Side-chain replacements in a minibinder for a core-binding domain protein

The target was a core-binding (CB) domain-containing protein from the Bacteroidota/Chlorobiota group, possibly one domain of the full protein.

Target sequence: MNEAYNLLVNEKEKFLHFFKHRFPVFHNSNVFYRDIEYSVRYYLESRNVKLNTNTLIKVTGELIRYFETNTIFVYMSPKTWMINYPEFVTAPPVVETEAGVTK

Starting binder sequence: SLYEELKEESLALMFLAIDIYVELKNSPNPKDRKLAKESEEVIEKYGKKFGGEFERPPTKEEALKMMKEIEELKKKMKAR

This is the structural model for those sequences.
């Protein structure tokens, strides 16, 4: 368990890129527990680490707490966070932000 | 089956491409940065398709093309 958690933390940028490309994740989007757990399972399997269900849930929870502590995940509601990871903006920077929107 | 094989190979390529991108995107070597950019393009092109999460099953022609691209990219990455 500590080994799986340490692997995910040491490779967190790679994990987040996998997560982003398996789900519609972008900066300030909502992210959901089920999708995070899925990504943890598949990422660890790519590193030849397989966890039983109980251990997977514990490691996923620890990873989420790590991301909360580092302000990468912002708690919204049960099983839902907002991702704060500016690298994942979906389009070129919001350069049109201060322009007056006619609507 | 070809579809299952494509799903497994796509996932393997996705992880390899992520490794290359993250490790090389800030390299001072321009050849490394070019490979990282190519890896990022592969990830974005096939992102939802990797790991078998296709919105629709690929056709046989699409699957064979993807398998060829996967093999070519793997060879380039191994040569670095």
């Amino acid at each position: 368990m500590n080994e799986a958690y340490n692997l995910l933390v040491n490779e967190k940028e790679k994990f987040l890129h996998f997560f982003k490309h398996r789900f519609p994740v972008f900066h300030n989007s909502n992210v959901f527990y089920r999708d995070i757990e899925y990504s943890v399972r598949y990422y660890l399997e790519s590193r030849n680490v397989k966890l039983n269900t109980n251990t997977l849930i514990k490691v996923t929870g620890e990873l989420i707490r790590y991301f909360e502590t580092n302000t990468i995940f912002v708690y919204m509601s049960p099983k839902t966070w907002m991702i704060n990871y500016p690298e994942f903006v979906t389009a070129p920077p919001v350069v049109e932000t201060e322009a007056g929107v006619t609507k | 089956s070809l579809y299952e094989e494509l799903k497994e190979e796509s996932l393997a390529l996705m992880f390899l491409a992520i490794d290359i991108y993250v490790e090389l995107k800030n390299s001072p070597n321009p050849k490394d940065r070019k490979l990282a950019k190519e890896s990022e393009e592969v990830i974005e092109k096939y992102g939802k398709k990797f790991g078998g999460e296709f919105e629709r099953p690929p056709t046989k022609e699409e699957a064979l093309k993807m398998m060829k691209e996967i093999e070519e990219l793997k060879k380039k990455m191994k040569a670095r």

All structures were computed, and every statement about binding is a prediction from a modeled interface rather than a measurement.

The first design introduced E44P into the starting binder, which served as the parent. Following this replacement, the binder was predicted to bind much more weakly. E44, in the second helix, had only grazed target H21, and with proline the complex could not be modeled reliably. Proline can disturb a helix because it lacks a backbone NH, but the contacts did not establish a cause.

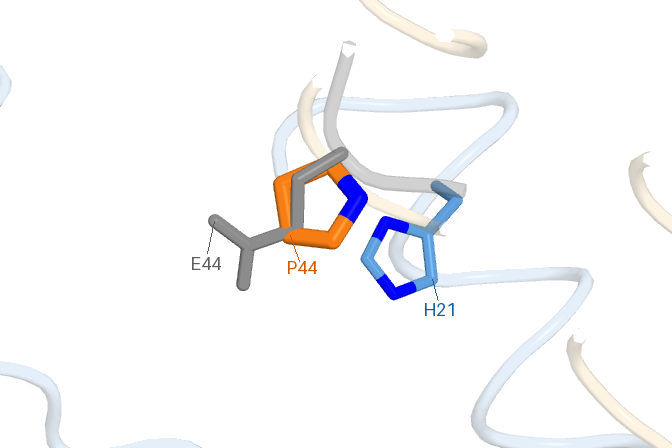
E44P near target H21, with the old side chain in gray, the new one in orange and the target in blue. Dashes in these pictures mark polar contacts in a single prediction; the description keeps to bonds found in a majority of the models.

Design 2 combined F15D, V22E, K25E and M77F, which together strongly disfavored predicted binding and left the binding mode uncertain. In the parent's first helix, F15 had packed against target F18, Y43 and S46, V22 had lain against target E13 and K14, and K25 had formed salt bridges with target E13 and E87. M77, in the third helix, had no lasting contact. Acidic groups plausibly suited neither the aromatic surface nor the glutamates, although no single replacement could be blamed.

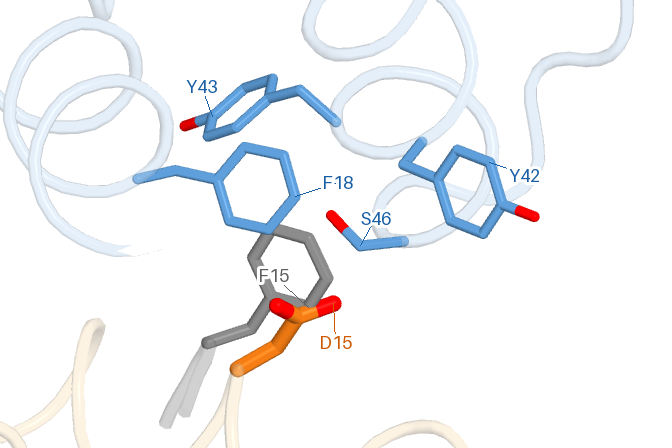
F15D overlaid on the parent's pose, with target F18, Y42, Y43 and S46.

Design 3 tested F15I. After this replacement, the predicted affinity was lower. Isoleucine still met target F18 and S46 but did not reach Y43 as the phenyl ring had, and binder M14 lost its contact with target H21. In this parent, the smaller side chain apparently covered the surface less completely.

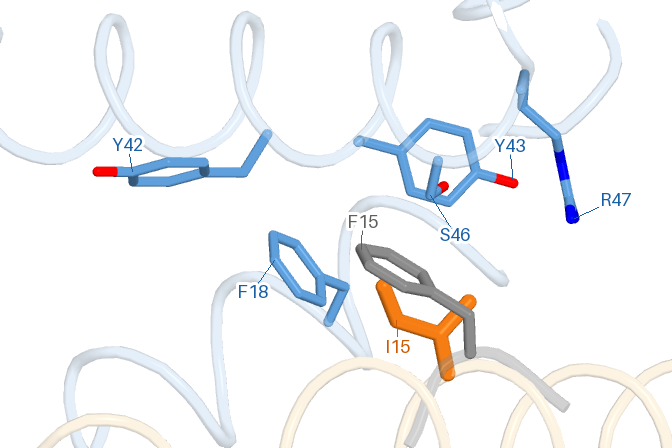
F15I with target F18, Y42, Y43, S46 and R47.

Following I43Y in design 4, the binder was expected to bind far more weakly. I43 had packed against target H21 from the second helix, whereas the tyrosine variant gave no dependable model of the complex. A large ring with a polar hydroxyl may have fitted poorly where a compact hydrocarbon had sat.

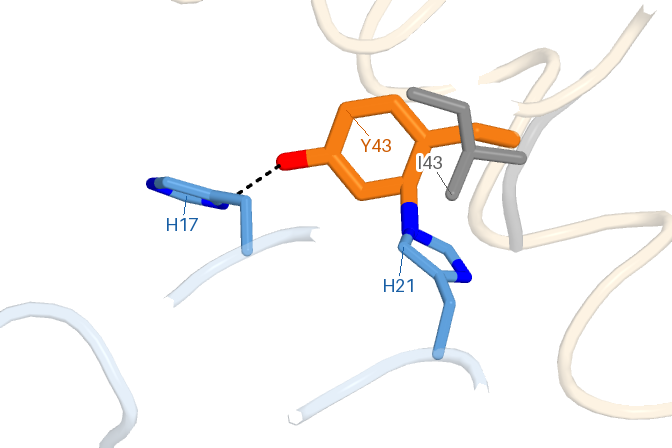
I43Y with target H17 and H21.

In design 5, L11V in the first helix strongly disfavored binding in the prediction. L11 had rested against the rings of target F18 and Y42, and with valine no convincing complex emerged. Valine is also hydrophobic, but it is shorter and less favorable in a helix, so either reach or helix stability may have suffered.

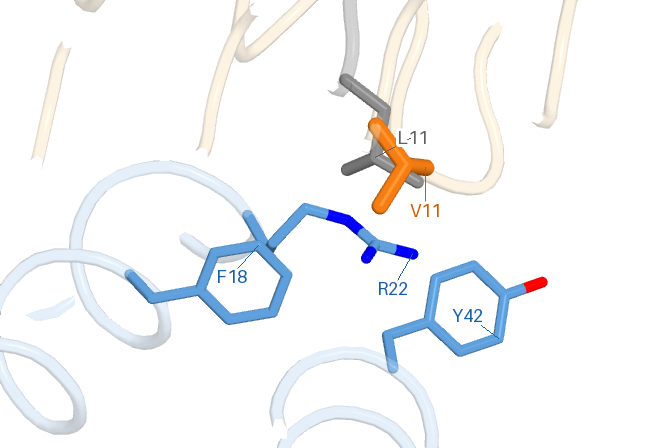
L11V with target F18, R22 and Y42.

After D19S in design 6, the computed affinity fell. D19, in the first helix, had formed salt bridges with target K14 and R47. Serine still touched K14 but, being neutral, could keep neither bridge. The binder shifted, its F15 came against target R47, and its M14 left target H21. The new contact apparently did not make up for the lost charge pairing.

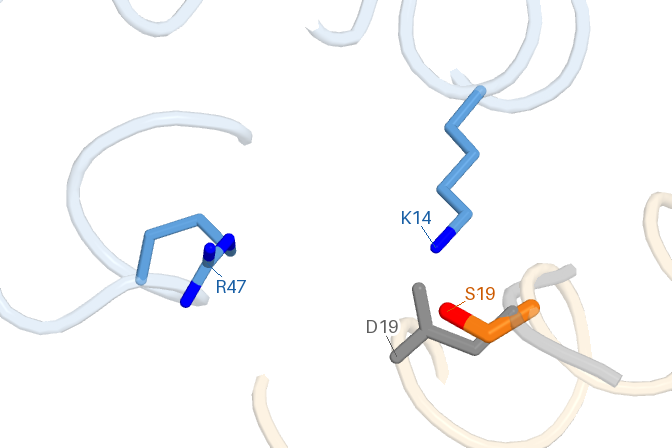
D19S with target K14 and R47.

Design 7 carried E44Q, following which the binder was predicted to bind more weakly. Glutamine preserved the size of glutamate while removing its charge, and the faint contact with target H21 disappeared. So marginal a contact offered little explanation for the decline.

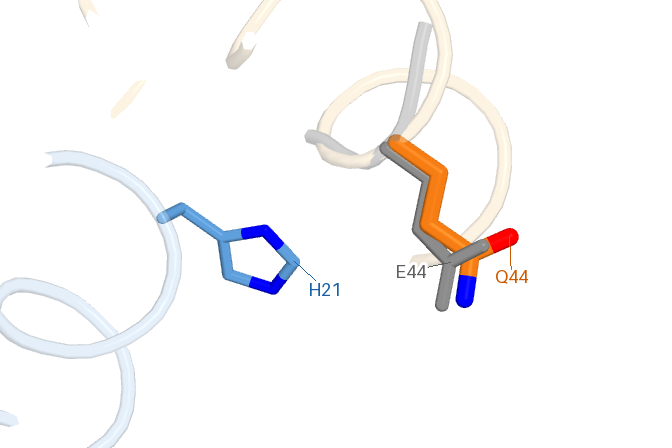
E44Q near target H21.

Design 8 brought together D19V, Y21H, K25Y and G51A. The combination was predicted to disfavor binding strongly, and the binder could not be placed with confidence. It removed the charges behind the salt bridges of D19 and K25, altered the ring that Y21 had laid against target H17, and added a methyl group where G51 had brushed target R22. Loss of charge pairing was a likely contributor, but the effects could not be separated.

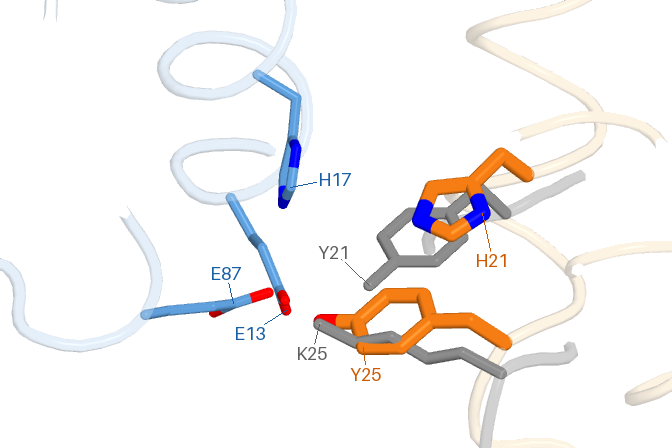
K25Y and Y21H overlaid on the parent's pose, with target E13, H17 and E87.

Design 9 introduced K49I, after which the predicted affinity was higher. Neither lysine nor isoleucine at this second-helix position made lasting contact with the target. Any benefit was presumably indirect, perhaps through the binder's own packing or charge. This design replaced the starting binder as the parent.

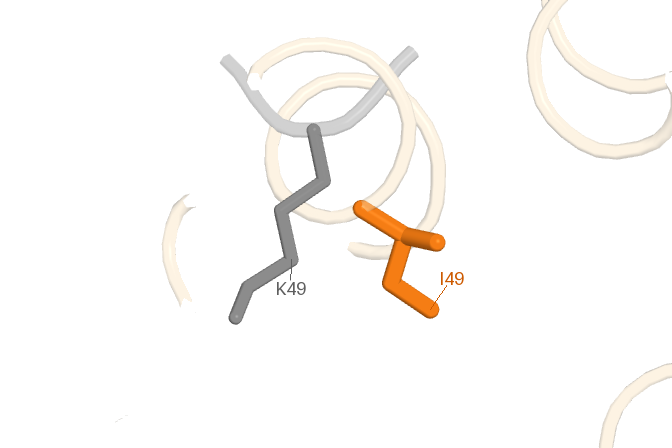
K49I, with no target residue close enough to be drawn.

Following E40F in design 10, the binder was expected to bind more weakly than its new parent. Position 40, in the second helix, stayed out of steady contact with the target as either glutamate or phenylalanine. The interface gave no clear reason for the loss, and the replacement was set aside.

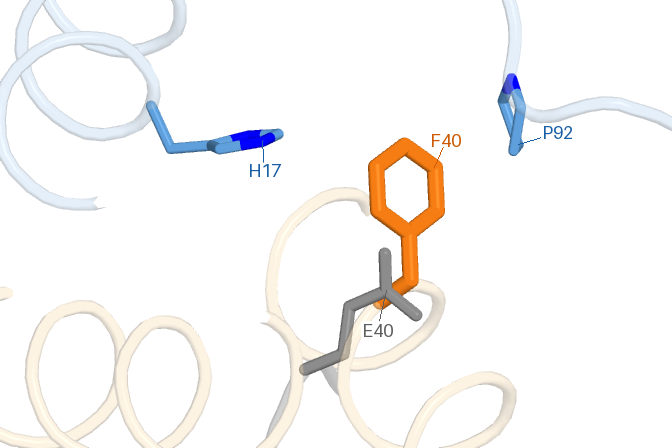
E40F with target H17 and P92.

Design 11 applied E44P to the parent containing I49, and here the replacement favored predicted binding. Proline packed against target H21, which glutamate had only skimmed, although binder V22 lost a contact with target H17. A compact, nonpolar ring seemed to suit the histidine. The same replacement had fared very poorly in design 1, so its effect appeared to depend on K49I, for reasons the contacts did not reveal. This design became the parent.

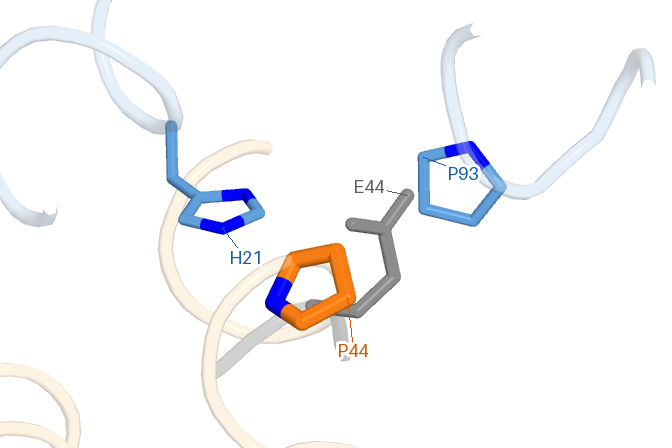
E44P with target H21 and P93.

Design 12 combined E9L, F15I, E40F and L64E. After these replacements, the modeled affinity rose. I15 now retained all three contacts of the phenylalanine, with target F18, Y43 and S46, and F40 lightly touched target H17. Position 9 in the first helix and position 64 in the third had no steady target contact before or after. F15I and E40F had each been unfavorable alone in earlier parents, and the gain could not be assigned to any one change. All four were carried into the new parent.

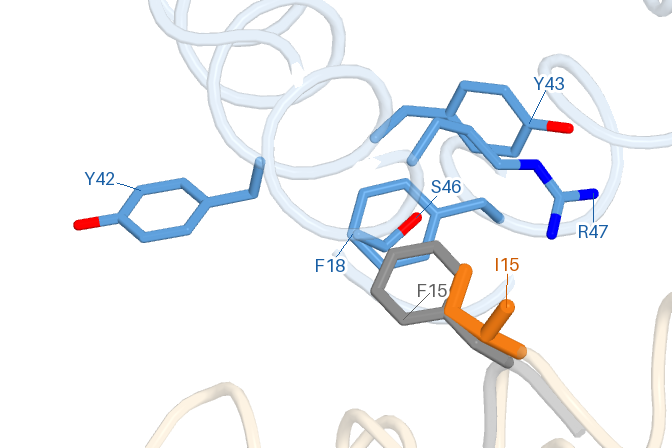
F15I with target F18, Y42, Y43, S46 and R47.

Following I43Q in design 13, the binder was predicted to bind much more weakly. Glutamine kept the packing against target H21 and added a hydrogen bond to it, but binder M14 lost contact with that histidine and binder E23 no longer packed against target K14. Taken with I43Y, this suggested that position 43 needed a compact nonpolar side chain more than a hydrogen-bonding one.

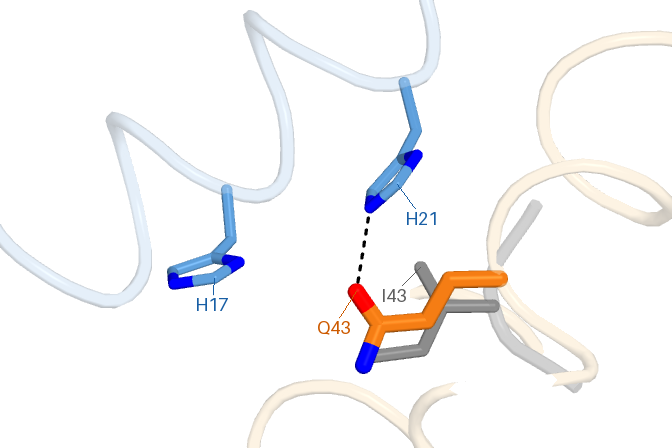
I43Q with target H17 and H21.

In design 14, I15Y, I18M, D19N and E23M within the first helix strongly disfavored computed binding, and no reliable complex was obtained. I15 and I18 had both packed against target F18, with I18 also meeting target K14 and H17. D19 and E23 had both formed salt bridges with target K14, and D19 another with R47. Neutralizing both acids while reshaping the hydrophobic contacts may have been too disruptive, though the individual costs remained unknown.

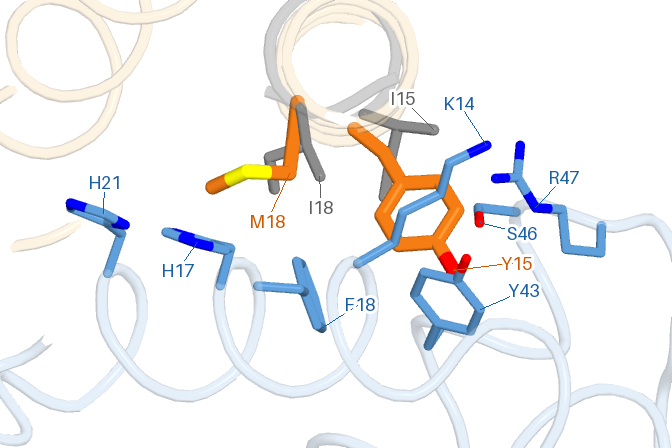
I15Y and I18M overlaid on the parent's pose, with target K14, H17, F18, H21, Y43, S46 and R47.

After A63M in design 15, the expected affinity was lower. Neither residue at this third-helix position made persistent contact with the target, so the interface did not account for the result. The longer methionine may have disturbed the binder's own packing.

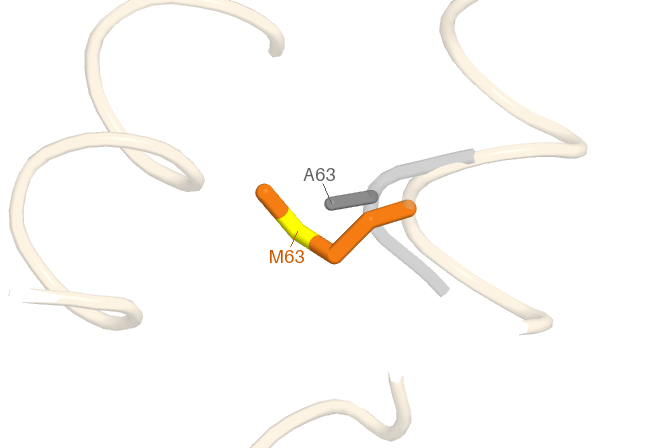
A63M with the parent overlaid on the new pose and no target residue close enough to be drawn.

Following K25E in design 16, the binder was predicted to bind far more weakly, and its position on the target became uncertain. K25 had paired with target E13 and E87, and the reversal would have set one carboxylate against two others. Made alone, this replacement supported the inference that the site needed a positive charge, consistent with designs 2 and 8.

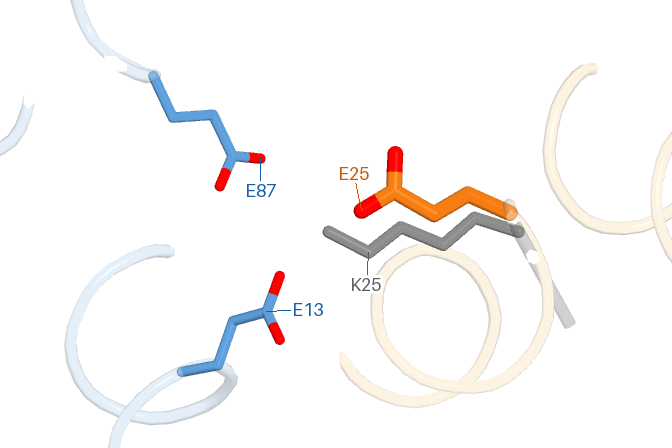
K25E overlaid on the parent's pose, with target E13 and E87.

In design 17, F50L in the second helix strongly disfavored predicted binding. F50 had packed against target F18, R22, Y38 and Y42, whereas leucine made only glancing contact with F18 and R22 and reached neither tyrosine. Hydrophobicity alone seemed insufficient, and the broad, flat ring was probably needed to span this largely aromatic patch.

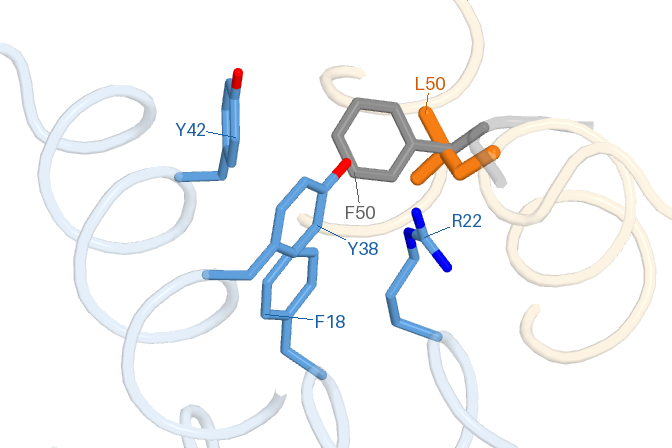
F50L with target F18, R22, Y38 and Y42.

The best design overall was design 12, which carried E9L, F15I, E40F, E44P, K49I and L64E. Its interface was modeled with confidence, and it was predicted to bind far better than the starting binder.

Final binder sequence: SLYEELKELSLALMILAIDIYVELKNSPNPKDRKLAKESFEVIPKYGKIFGGEFERPPTKEEAEKMMKEIEELKKKMKAR

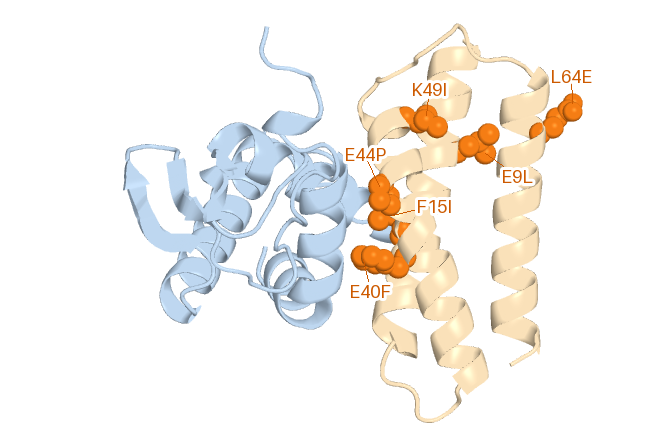
The whole final complex, with the target in pale blue, the binder in pale orange and the side chains that differ from the start as orange spheres.

The predictions favored a nonpolar core flanked by complementary charges. Binder L11, M14, I15, I18 and F50 surrounded target F18, with leucine preferred to valine at position 11 and an aromatic ring preferred to leucine at 50. Position 15 accepted phenylalanine or, in the final background, isoleucine. Target H21 was best met by the nonpolar M14, I43 and P44 of the binder, the proline being favorable only once I49 was present. Binder V22 lay against target E13 and K14, while binder Y21 packed against target H17 and hydrogen-bonded to E87. Among the charged positions, the models favored acids at binder 19 and 23, both facing target K14 and the former also R47, and lysine at binder 25, facing target E13 and E87.

The changes to avoid, according to these predictions, were neutralizing D19, reversing the charge of K25, shrinking L11 or F50, and placing a bulky or polar side chain at position 43. Replacements outside the interface could help or harm, and several changed their apparent value with the surrounding sequence, so each was best judged in the parent that would carry it.